The target was PP4R1 phosphatase from Euteleosteomorpha.

Target sequence: QWKVRRTLAFSIHELAVILGDQLTAADLVPIFNGFLKDLDEVRIGVLKHLYDFLKFLQLLHADKRREYLYQLQEFMVTDNSRNWRFRYELAQLILIIELYSHYDVYDYLRQIALTLCSDKVSEVRWISYKLVVEILQKLYACGADELGLNFINELSVRFCHCPKWVGRQAFAFICQAIVEEDCMPMEQFSQHLLPSLLSLSADPVANVRVLVAKALRQS

Starting minibinder sequence: DQLLEDVRRAIREYLRETEAHLAAGSDSPAAQREARRLHRKNHILVRFLRAYENDEDNAPAILAELN

The predicted pose of the binder on its target:
Amino acid sequence: QWKVRRTLAFSIHELAVILGDQLTAADLVPIFNGFLKDLDEVRIGVLKHLYDFLKFLQLLHADKRREYLYQLQEFMVTDNSRNWRFRYELAQLILIIELYSHYDVYDYLRQIALTLCSDKVSEVRWISYKLVVEILQKLYACGADELGLNFINELSVRFCHCPKWVGRQAFAFICQAIVEEDCMPMEQFSQHLLPSLLSLSADPVANVRVLVAKALRQS
Amino acid sequence: DQLLEDVRRAIREYLRETEAHLAAGSDSPAAQREARRLHRKNHILVRFLRAYENDEDNAPAILAELN
Repeated sequence: QWKVRRTLAFSIHELAVILGDQLTAADLVPIFNGFLKDLDEVRIGVLKHLYDFLKFLQLLHADKRREYLYQLQEFMVTDNSRNWRFRYELAQLILIIELYSHYDVYDYLRQIALTLCSDKVSEVRWISYKLVVEILQKLYACGADELGLNFINELSVRFCHCPKWVGRQAFAFICQAIVEEDCMPMEQFSQHLLPSLLSLSADPVANVRVLVAKALRQS
Repeated sequence: DQLLEDVRRAIREYLRETEAHLAAGSDSPAAQREARRLHRKNHILVRFLRAYENDEDNAPAILAELN
């Protein structure tokens, strides 16, 4: 029986295109919402196609659209630490950023990214660094420099002095990705991130020092 | 148009049949046959969408496979 739900979950965004906005809202949205609370194999299906579903669905009310971001945040609090494949799909939700305001991205996706950047599984962490860059790019592209600087300060506080070297390595990776993607003004990078990055050049862990050198070479 | 109306009706029927199958909650041989039938139905509907979006001449024939 779960395979029947999985089949529907993987195709629901395609069926929505045929049904159109009214019938999708009446017939498919309740099913999609139920599948977000289903077994992992079903939840992975709807998460993989969340962007496509949201893109083709006219959301009649911003509160309903925001409910999906709230549900994603709830996954991080309740039970997602057990299944890294599910967390990997959460980290890959980069595409939905274009469908939401920079305020919703800041309020909901920022916290997901911060949590997943310290995930136990390296594949989840690596994708999460990309999510951080895309959030920053959205914030600065929308002229929300204050929110961008707040997020940068959180990254520094959380990772630059992390007692675990993997966290300090995450900070170096994030800085490298910021410079490579040119997602923020270089003046702000130099003022708010570069000093912290330079402080890691003397880190006791060689893996951290190598990444700092690489990030500085790119800047 | 009539083809689009036909496929919308087929999708809604598929959703009703899927709901009924799940509500029954059985894993009997009859329920397993129904699950396979629903999988085939889903596959036909997805194939139809792909053909219809590409203006392929065979789209009506794909939809007719439901019968």

All structures and binding effects described here were predicted by computation, and none was measured.

The first mutant combined Ile11→Asp and Leu22→Lys in binder helix 1. Ile11 had packed against target Leu15, Ile18 and Leu19, and Leu22 against target Gln1, Val4 and Arg5. The binder bearing both was predicted to engage the target far less tightly than the starting design, which remained the running best. No reliable complex emerged, plausibly because a charge among hydrophobic residues is costly, although either mutation could have been responsible.

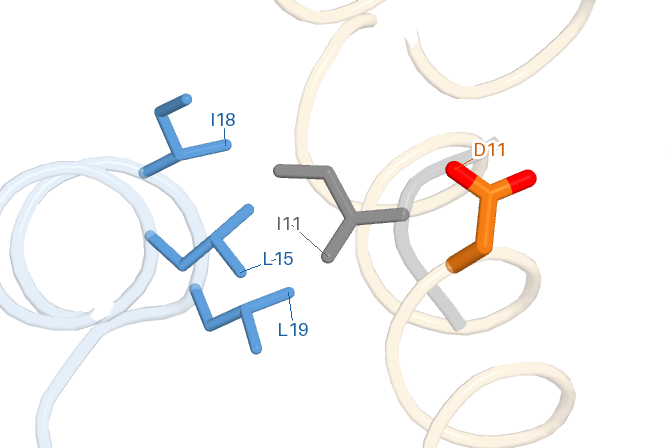
Ile11→Asp is shown with the old side chain in gray, the new one in orange, and target Leu15, Ile18 and Leu19 in blue. Only one of the repeated predictions is pictured each time, with dashes for its possible hydrogen bonds; some don't hold up in repeat predictions, and the text doesn't count them.

Ile11→Tyr altered the same hydrophobic contact, while Arg50→Asn replaced a helix 2 residue salt-bridged to target Glu14. When both were introduced, predicted binding was greatly weakened. The binder could not be placed with confidence, perhaps owing to crowding by the ring, loss of the salt bridge, or both.

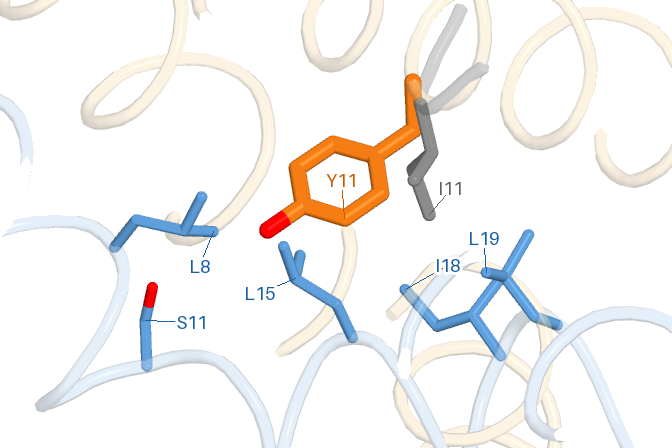
Ile11→Tyr is overlaid on the earlier pose beside target Leu15, Ile18 and Leu19.

Ile11→Met was examined with Leu15→Tyr, one helical turn away, where the leucine had contacted target Leu8 and Leu28. Modelled binding was sharply diminished, leaving no dependable pose. These aliphatic surfaces may require a particular shape as well as hydrophobicity.

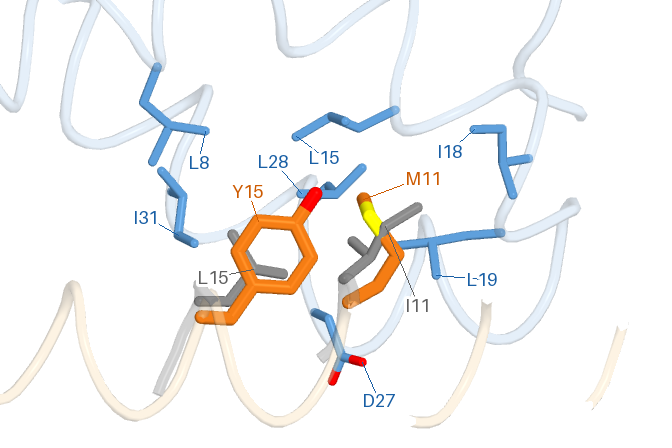
Ile11→Met and Leu15→Tyr are overlaid on the earlier pose near target Leu8, Leu15, Leu19 and Leu28.

Arg12→Ala shortened a helix 1 residue that lay against target Leu23 and formed a salt bridge with Asp27, while Leu38→Arg changed a helix 2 residue that grazed target Val4. Upon these mutations, the complex was predicted to form far less readily, and its geometry was uncertain. Losing the charge pair or adding a charge near the target's basic N-terminal stretch could each have contributed.

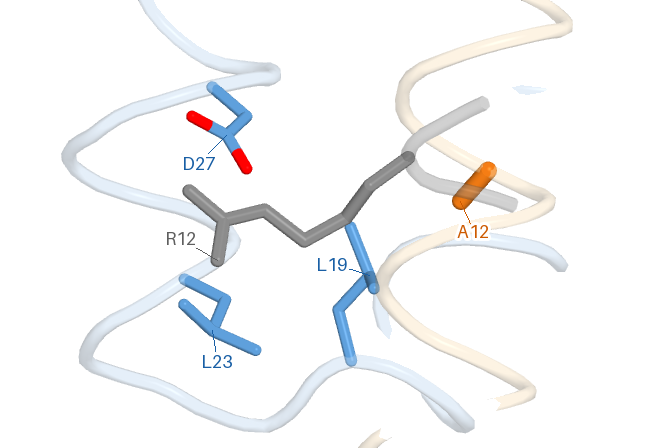
Arg12→Ala is overlaid on the earlier pose beside target Leu19, Leu23 and Asp27.

Thr18→Trp enlarged a helix 1 residue that had scarcely reached target Val4 and Leu8. The binder bearing it was predicted to engage the target more tightly, and became the running best. The tryptophan hydrogen-bonded to the backbone of target Val4 and packed against Val4, Arg5, Leu8, Ile31 and Phe35. Its indole probably filled a largely hydrophobic hollow that threonine had left open.

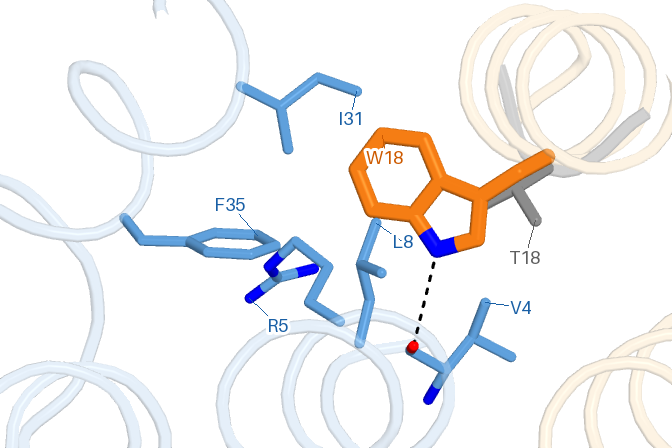
Thr18→Trp is shown among target Val4, Arg5, Leu8, Ile31 and Phe35.

Tyr14→Pro replaced a helix 1 residue resting on target Leu15. When it was introduced into the running best, computed binding was severely weakened, with no credible bound arrangement. Proline lacks a backbone amide hydrogen and likely disrupted the helix, besides removing the aromatic contact.

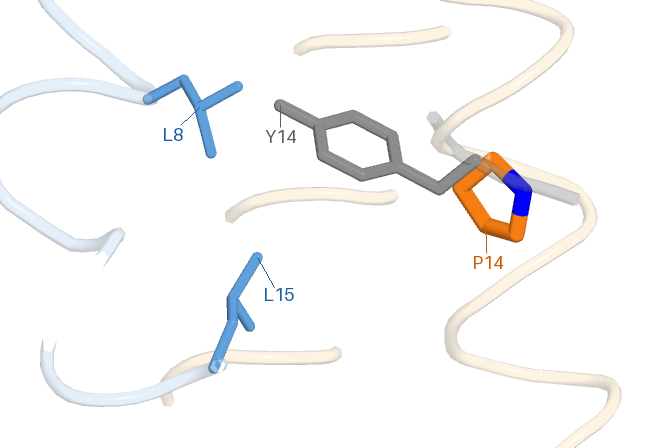
Tyr14→Pro is overlaid on the earlier pose beside target Leu8 and Leu15.

Leu15→Tyr was next examined with Ser26→His. The leucine had touched target Leu28, and the serine, in a loop, had made a backbone hydrogen bond to target Gln1. Predicted binding was greatly diminished, and contacts could not be assigned. Both mutants containing Tyr15 thus fared poorly, suggesting that the ring fitted badly, though neither isolated it.

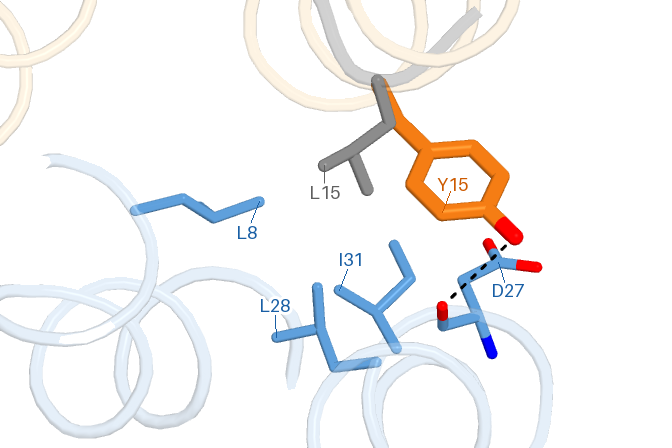
Leu15→Tyr is shown with target Leu8, Asp27, Leu28 and Ile31.

Leu4→Ile changed a helix 1 residue that brushed target Ile18, and His39→Ile a helix 2 residue hydrogen-bonded to target Thr7. Upon these mutations, the modelled complex formed more readily, and both were carried forward. Ile4 packed against target Ile18, and Ile39 against target Lys3, Val4 and Thr7. Binder Leu49 gained contact with target Leu15, while binder Val7, Tyr14 and Val46 lost packing. Added nonpolar contact may have outweighed the lost hydrogen bond, but neither mutation could be credited alone.

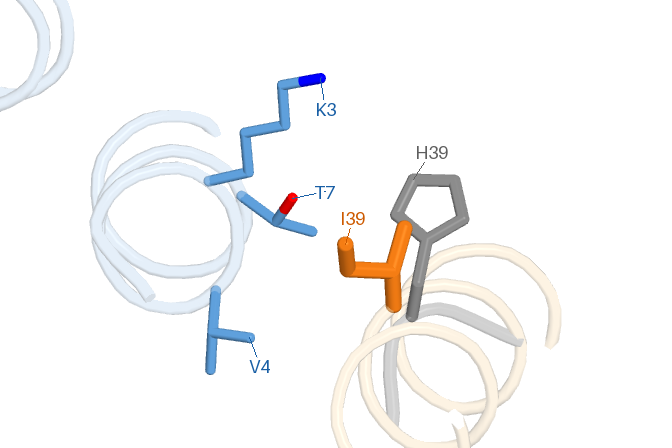
His39→Ile is shown with target Lys3, Val4 and Thr7.

His21→Phe altered a helix 1 residue lying against target Val4. The binder bearing it was expected to engage the target about as tightly as the running best, and was not retained. The phenylalanine kept that contact and also reached target Gln1, apparently too peripheral an addition to matter.

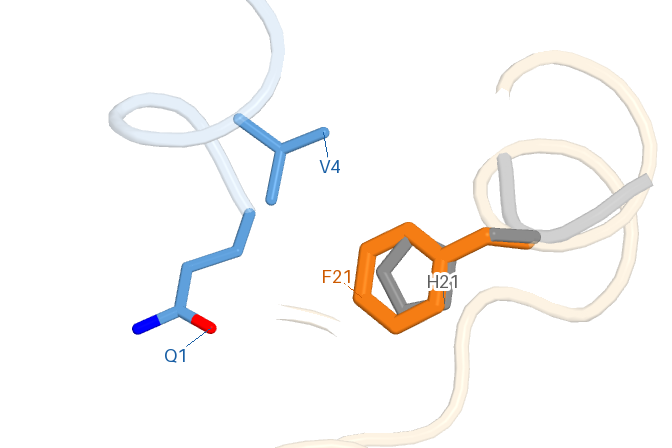
His21→Phe is shown with target Gln1 and Val4.

Ile39→Val trimmed the side chain covering target Lys3, Val4 and Thr7. When it was introduced, predicted binding was left essentially unchanged, and Ile39 was kept. Valine still met target Val4 and Thr7, suggesting that the Lys3 contact contributed little.

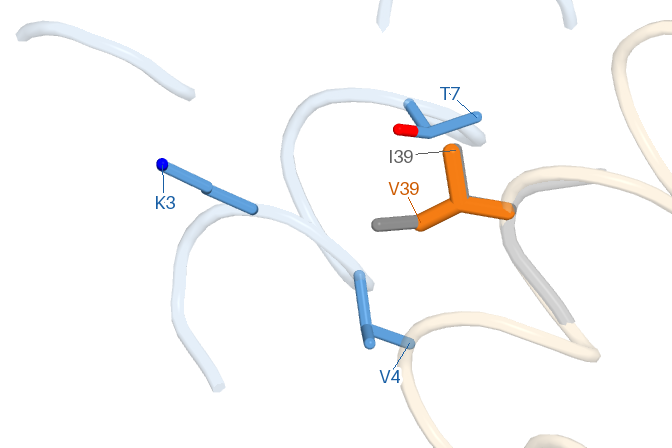
Ile39→Val is shown with target Lys3, Val4 and Thr7.

At the same site, Ile39→Met was examined with Asn42→Gly. The asparagine, also in helix 2, had touched target Thr7 and hydrogen-bonded to Ser11. Computed binding was strongly diminished, and no trustworthy pose resulted. Glycine could not supply that side-chain bond and may have loosened the helix, although a poor methionine fit was also possible.

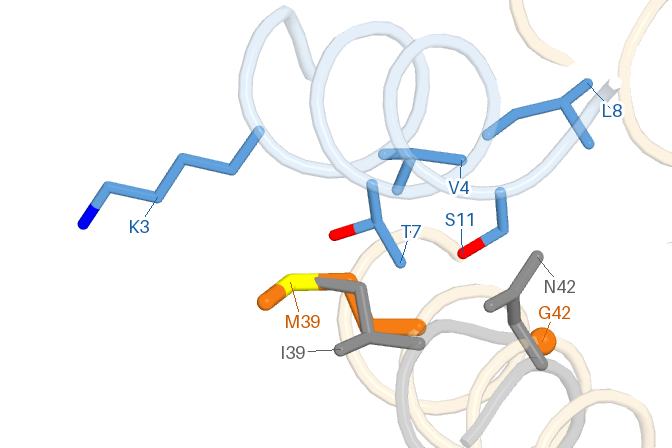
Ile39→Met and Asn42→Gly are shown with target Lys3, Val4, Thr7 and Ser11.

Arg8→Gly removed a helix 1 side chain that hydrogen-bonded to the backbone of target Ile18 and lay against Leu19. Upon this mutation, the complex was predicted to form much less readily. Glycine hardly reached either residue, although binder Val7 regained contact with target Ile18. Lost surface coverage and a more flexible helix were likely causes.

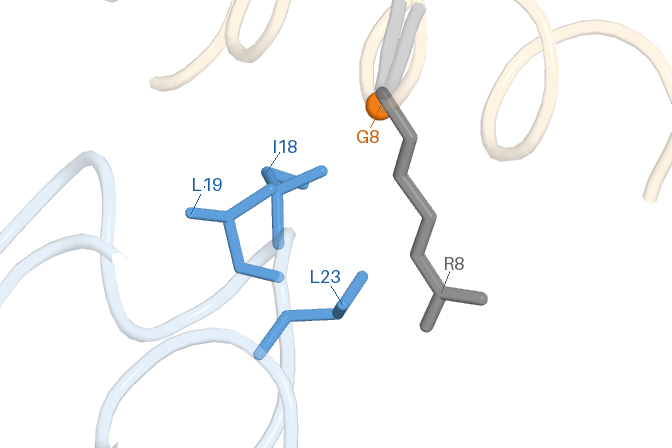
Arg8→Gly is shown with target Ile18, Leu19 and Leu23.

Trp18→Thr restored the starting residue where the indole had sat among target Val4, Arg5, Leu8, Ile31 and Phe35. The binder bearing it was predicted to engage the target far less tightly than the running best. No convincing complex was obtained, supporting an anchoring role for tryptophan, though the contacts did not explain why the starting design had held a pose with threonine.

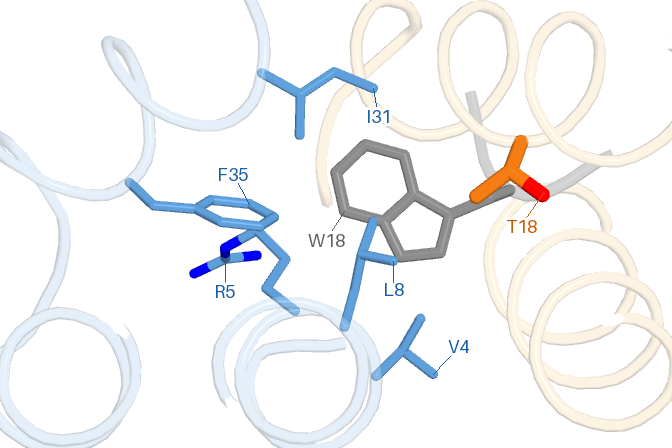
Trp18→Thr is shown among target Val4, Arg5, Leu8, Ile31 and Phe35.

Val7→Gly in helix 1 was paired with Leu49→Ala in helix 2. The valine had only skimmed target Ile18, whereas the leucine had contacted target Glu14, Leu15 and Ile18. When both were introduced, predicted binding was improved, and this mutant became the running best. Gly7 remained marginal, and Ala49 touched only target Ile18. However, binder Arg8, Tyr14 and Phe48 gained packing against target Leu23, Leu15 and Ile18, respectively. Reduced bulk may have let the helices settle closer, but the two effects were not separated.

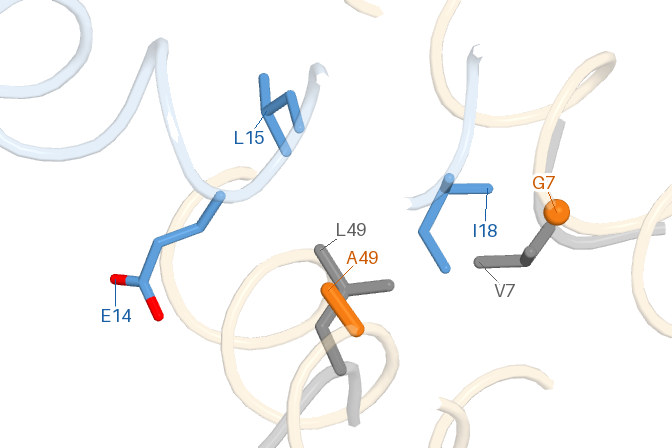
Val7→Gly and Leu49→Ala are shown with target Glu14, Leu15 and Ile18.

Tyr14→Phe and Ala49→Pro were examined together, at positions touching target Leu15 and Ile18, respectively. Modelled binding was greatly diminished, and the binder's placement became unreliable. Proline within helix 2 was the likelier cause, although loss of the tyrosine hydroxyl was not tested alone.

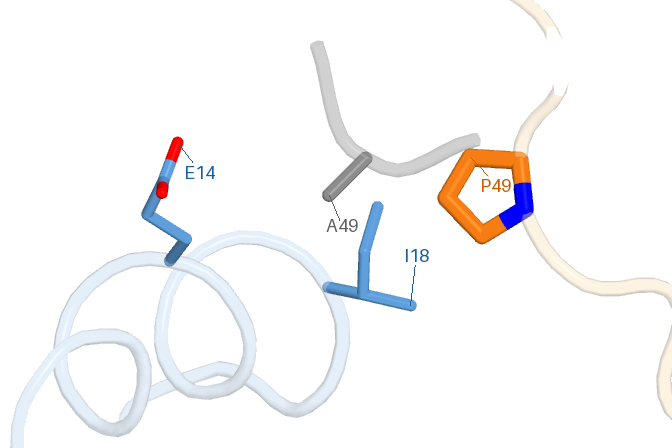
Ala49→Pro is overlaid on the earlier pose beside target Glu14 and Ile18.

Gly7→Ile was combined with Arg8→Val. The glycine had grazed target Ile18, while the arginine had bonded to that residue's backbone and packed against target Ile18, Leu19 and Leu23. Upon these mutations, the predicted complex formed about as readily, and neither was kept. Ile7 met target Ile18 and Val8 met target Leu19, while binder Phe48 and Tyr52 lost their packing against Ile18. The hydrogen bond thus appeared dispensable here, possibly offset by Ile7.

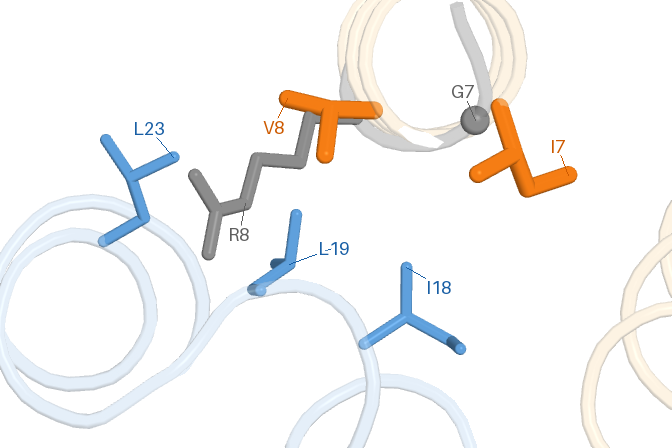
Gly7→Ile and Arg8→Val are shown with target Ile18, Leu19 and Leu23.

Arg8→Gln replaced the same arginine with a neutral polar residue. The binder bearing it was predicted to engage the target about as tightly as the running best, which stayed in place. Glutamine preserved the packing and hydrogen-bonded to the backbones of target Ile18 and Leu19, suggesting that a positive charge was unnecessary.

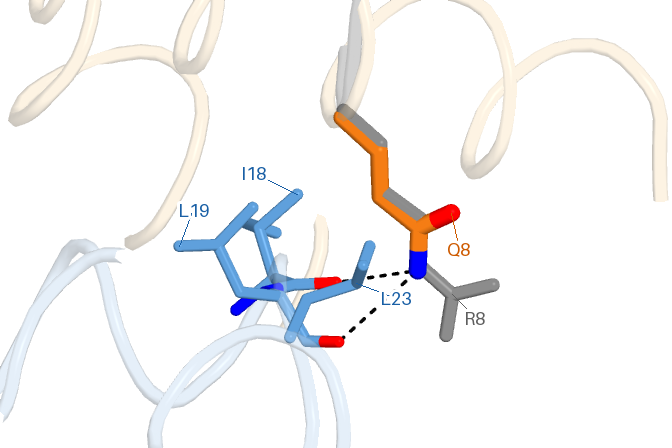
Arg8→Gln is shown with target Ile18, Leu19 and Leu23.

The best design overall carried Leu4→Ile, Val7→Gly, Thr18→Trp, His39→Ile and Leu49→Ala. Its interface was modelled with confidence, and its predicted binding was far better than that of the starting design.

Final sequence: DQLIEDGRRAIREYLREWEAHLAAGSDSPAAQREARRLIRKNHILVRFARAYENDEDNAPAILAELN

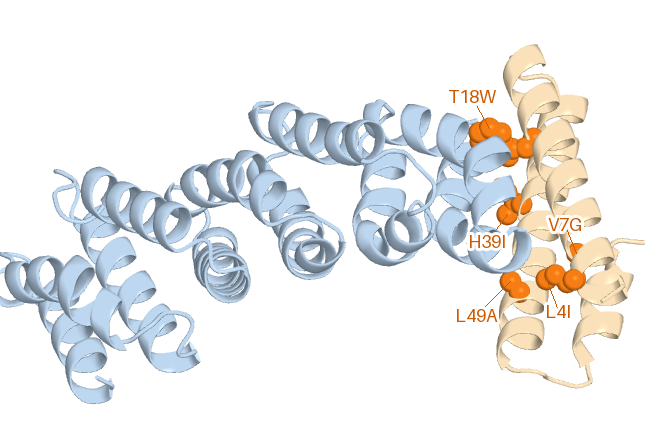
The final complex is shown with the target in pale blue, the binder in pale orange, and side chains differing from the start as orange spheres.

Overall, the predictions favored a largely hydrophobic binder face. The clearest preference was for tryptophan at binder position 18, reaching target Val4, Leu8, Ile31 and Phe35. Position 8 appeared to need a side chain covering target Leu19, with arginine, glutamine or, alongside Ile7, valine serving. Isoleucine and valine both suited position 39, as did histidine and phenylalanine at 21. Paired mutations gave less direct support for aliphatic Ile4, Ile11 and Leu15, for small residues at 7 and 49, and for the polar links from binder Arg12, Asn42 and Arg50 to target Asp27, Ser11 and Glu14. The predictions disfavored proline in either helix, glycine at 8 and threonine at 18, along with combinations that replaced Ile11 or placed tyrosine at 15 or glycine at 42.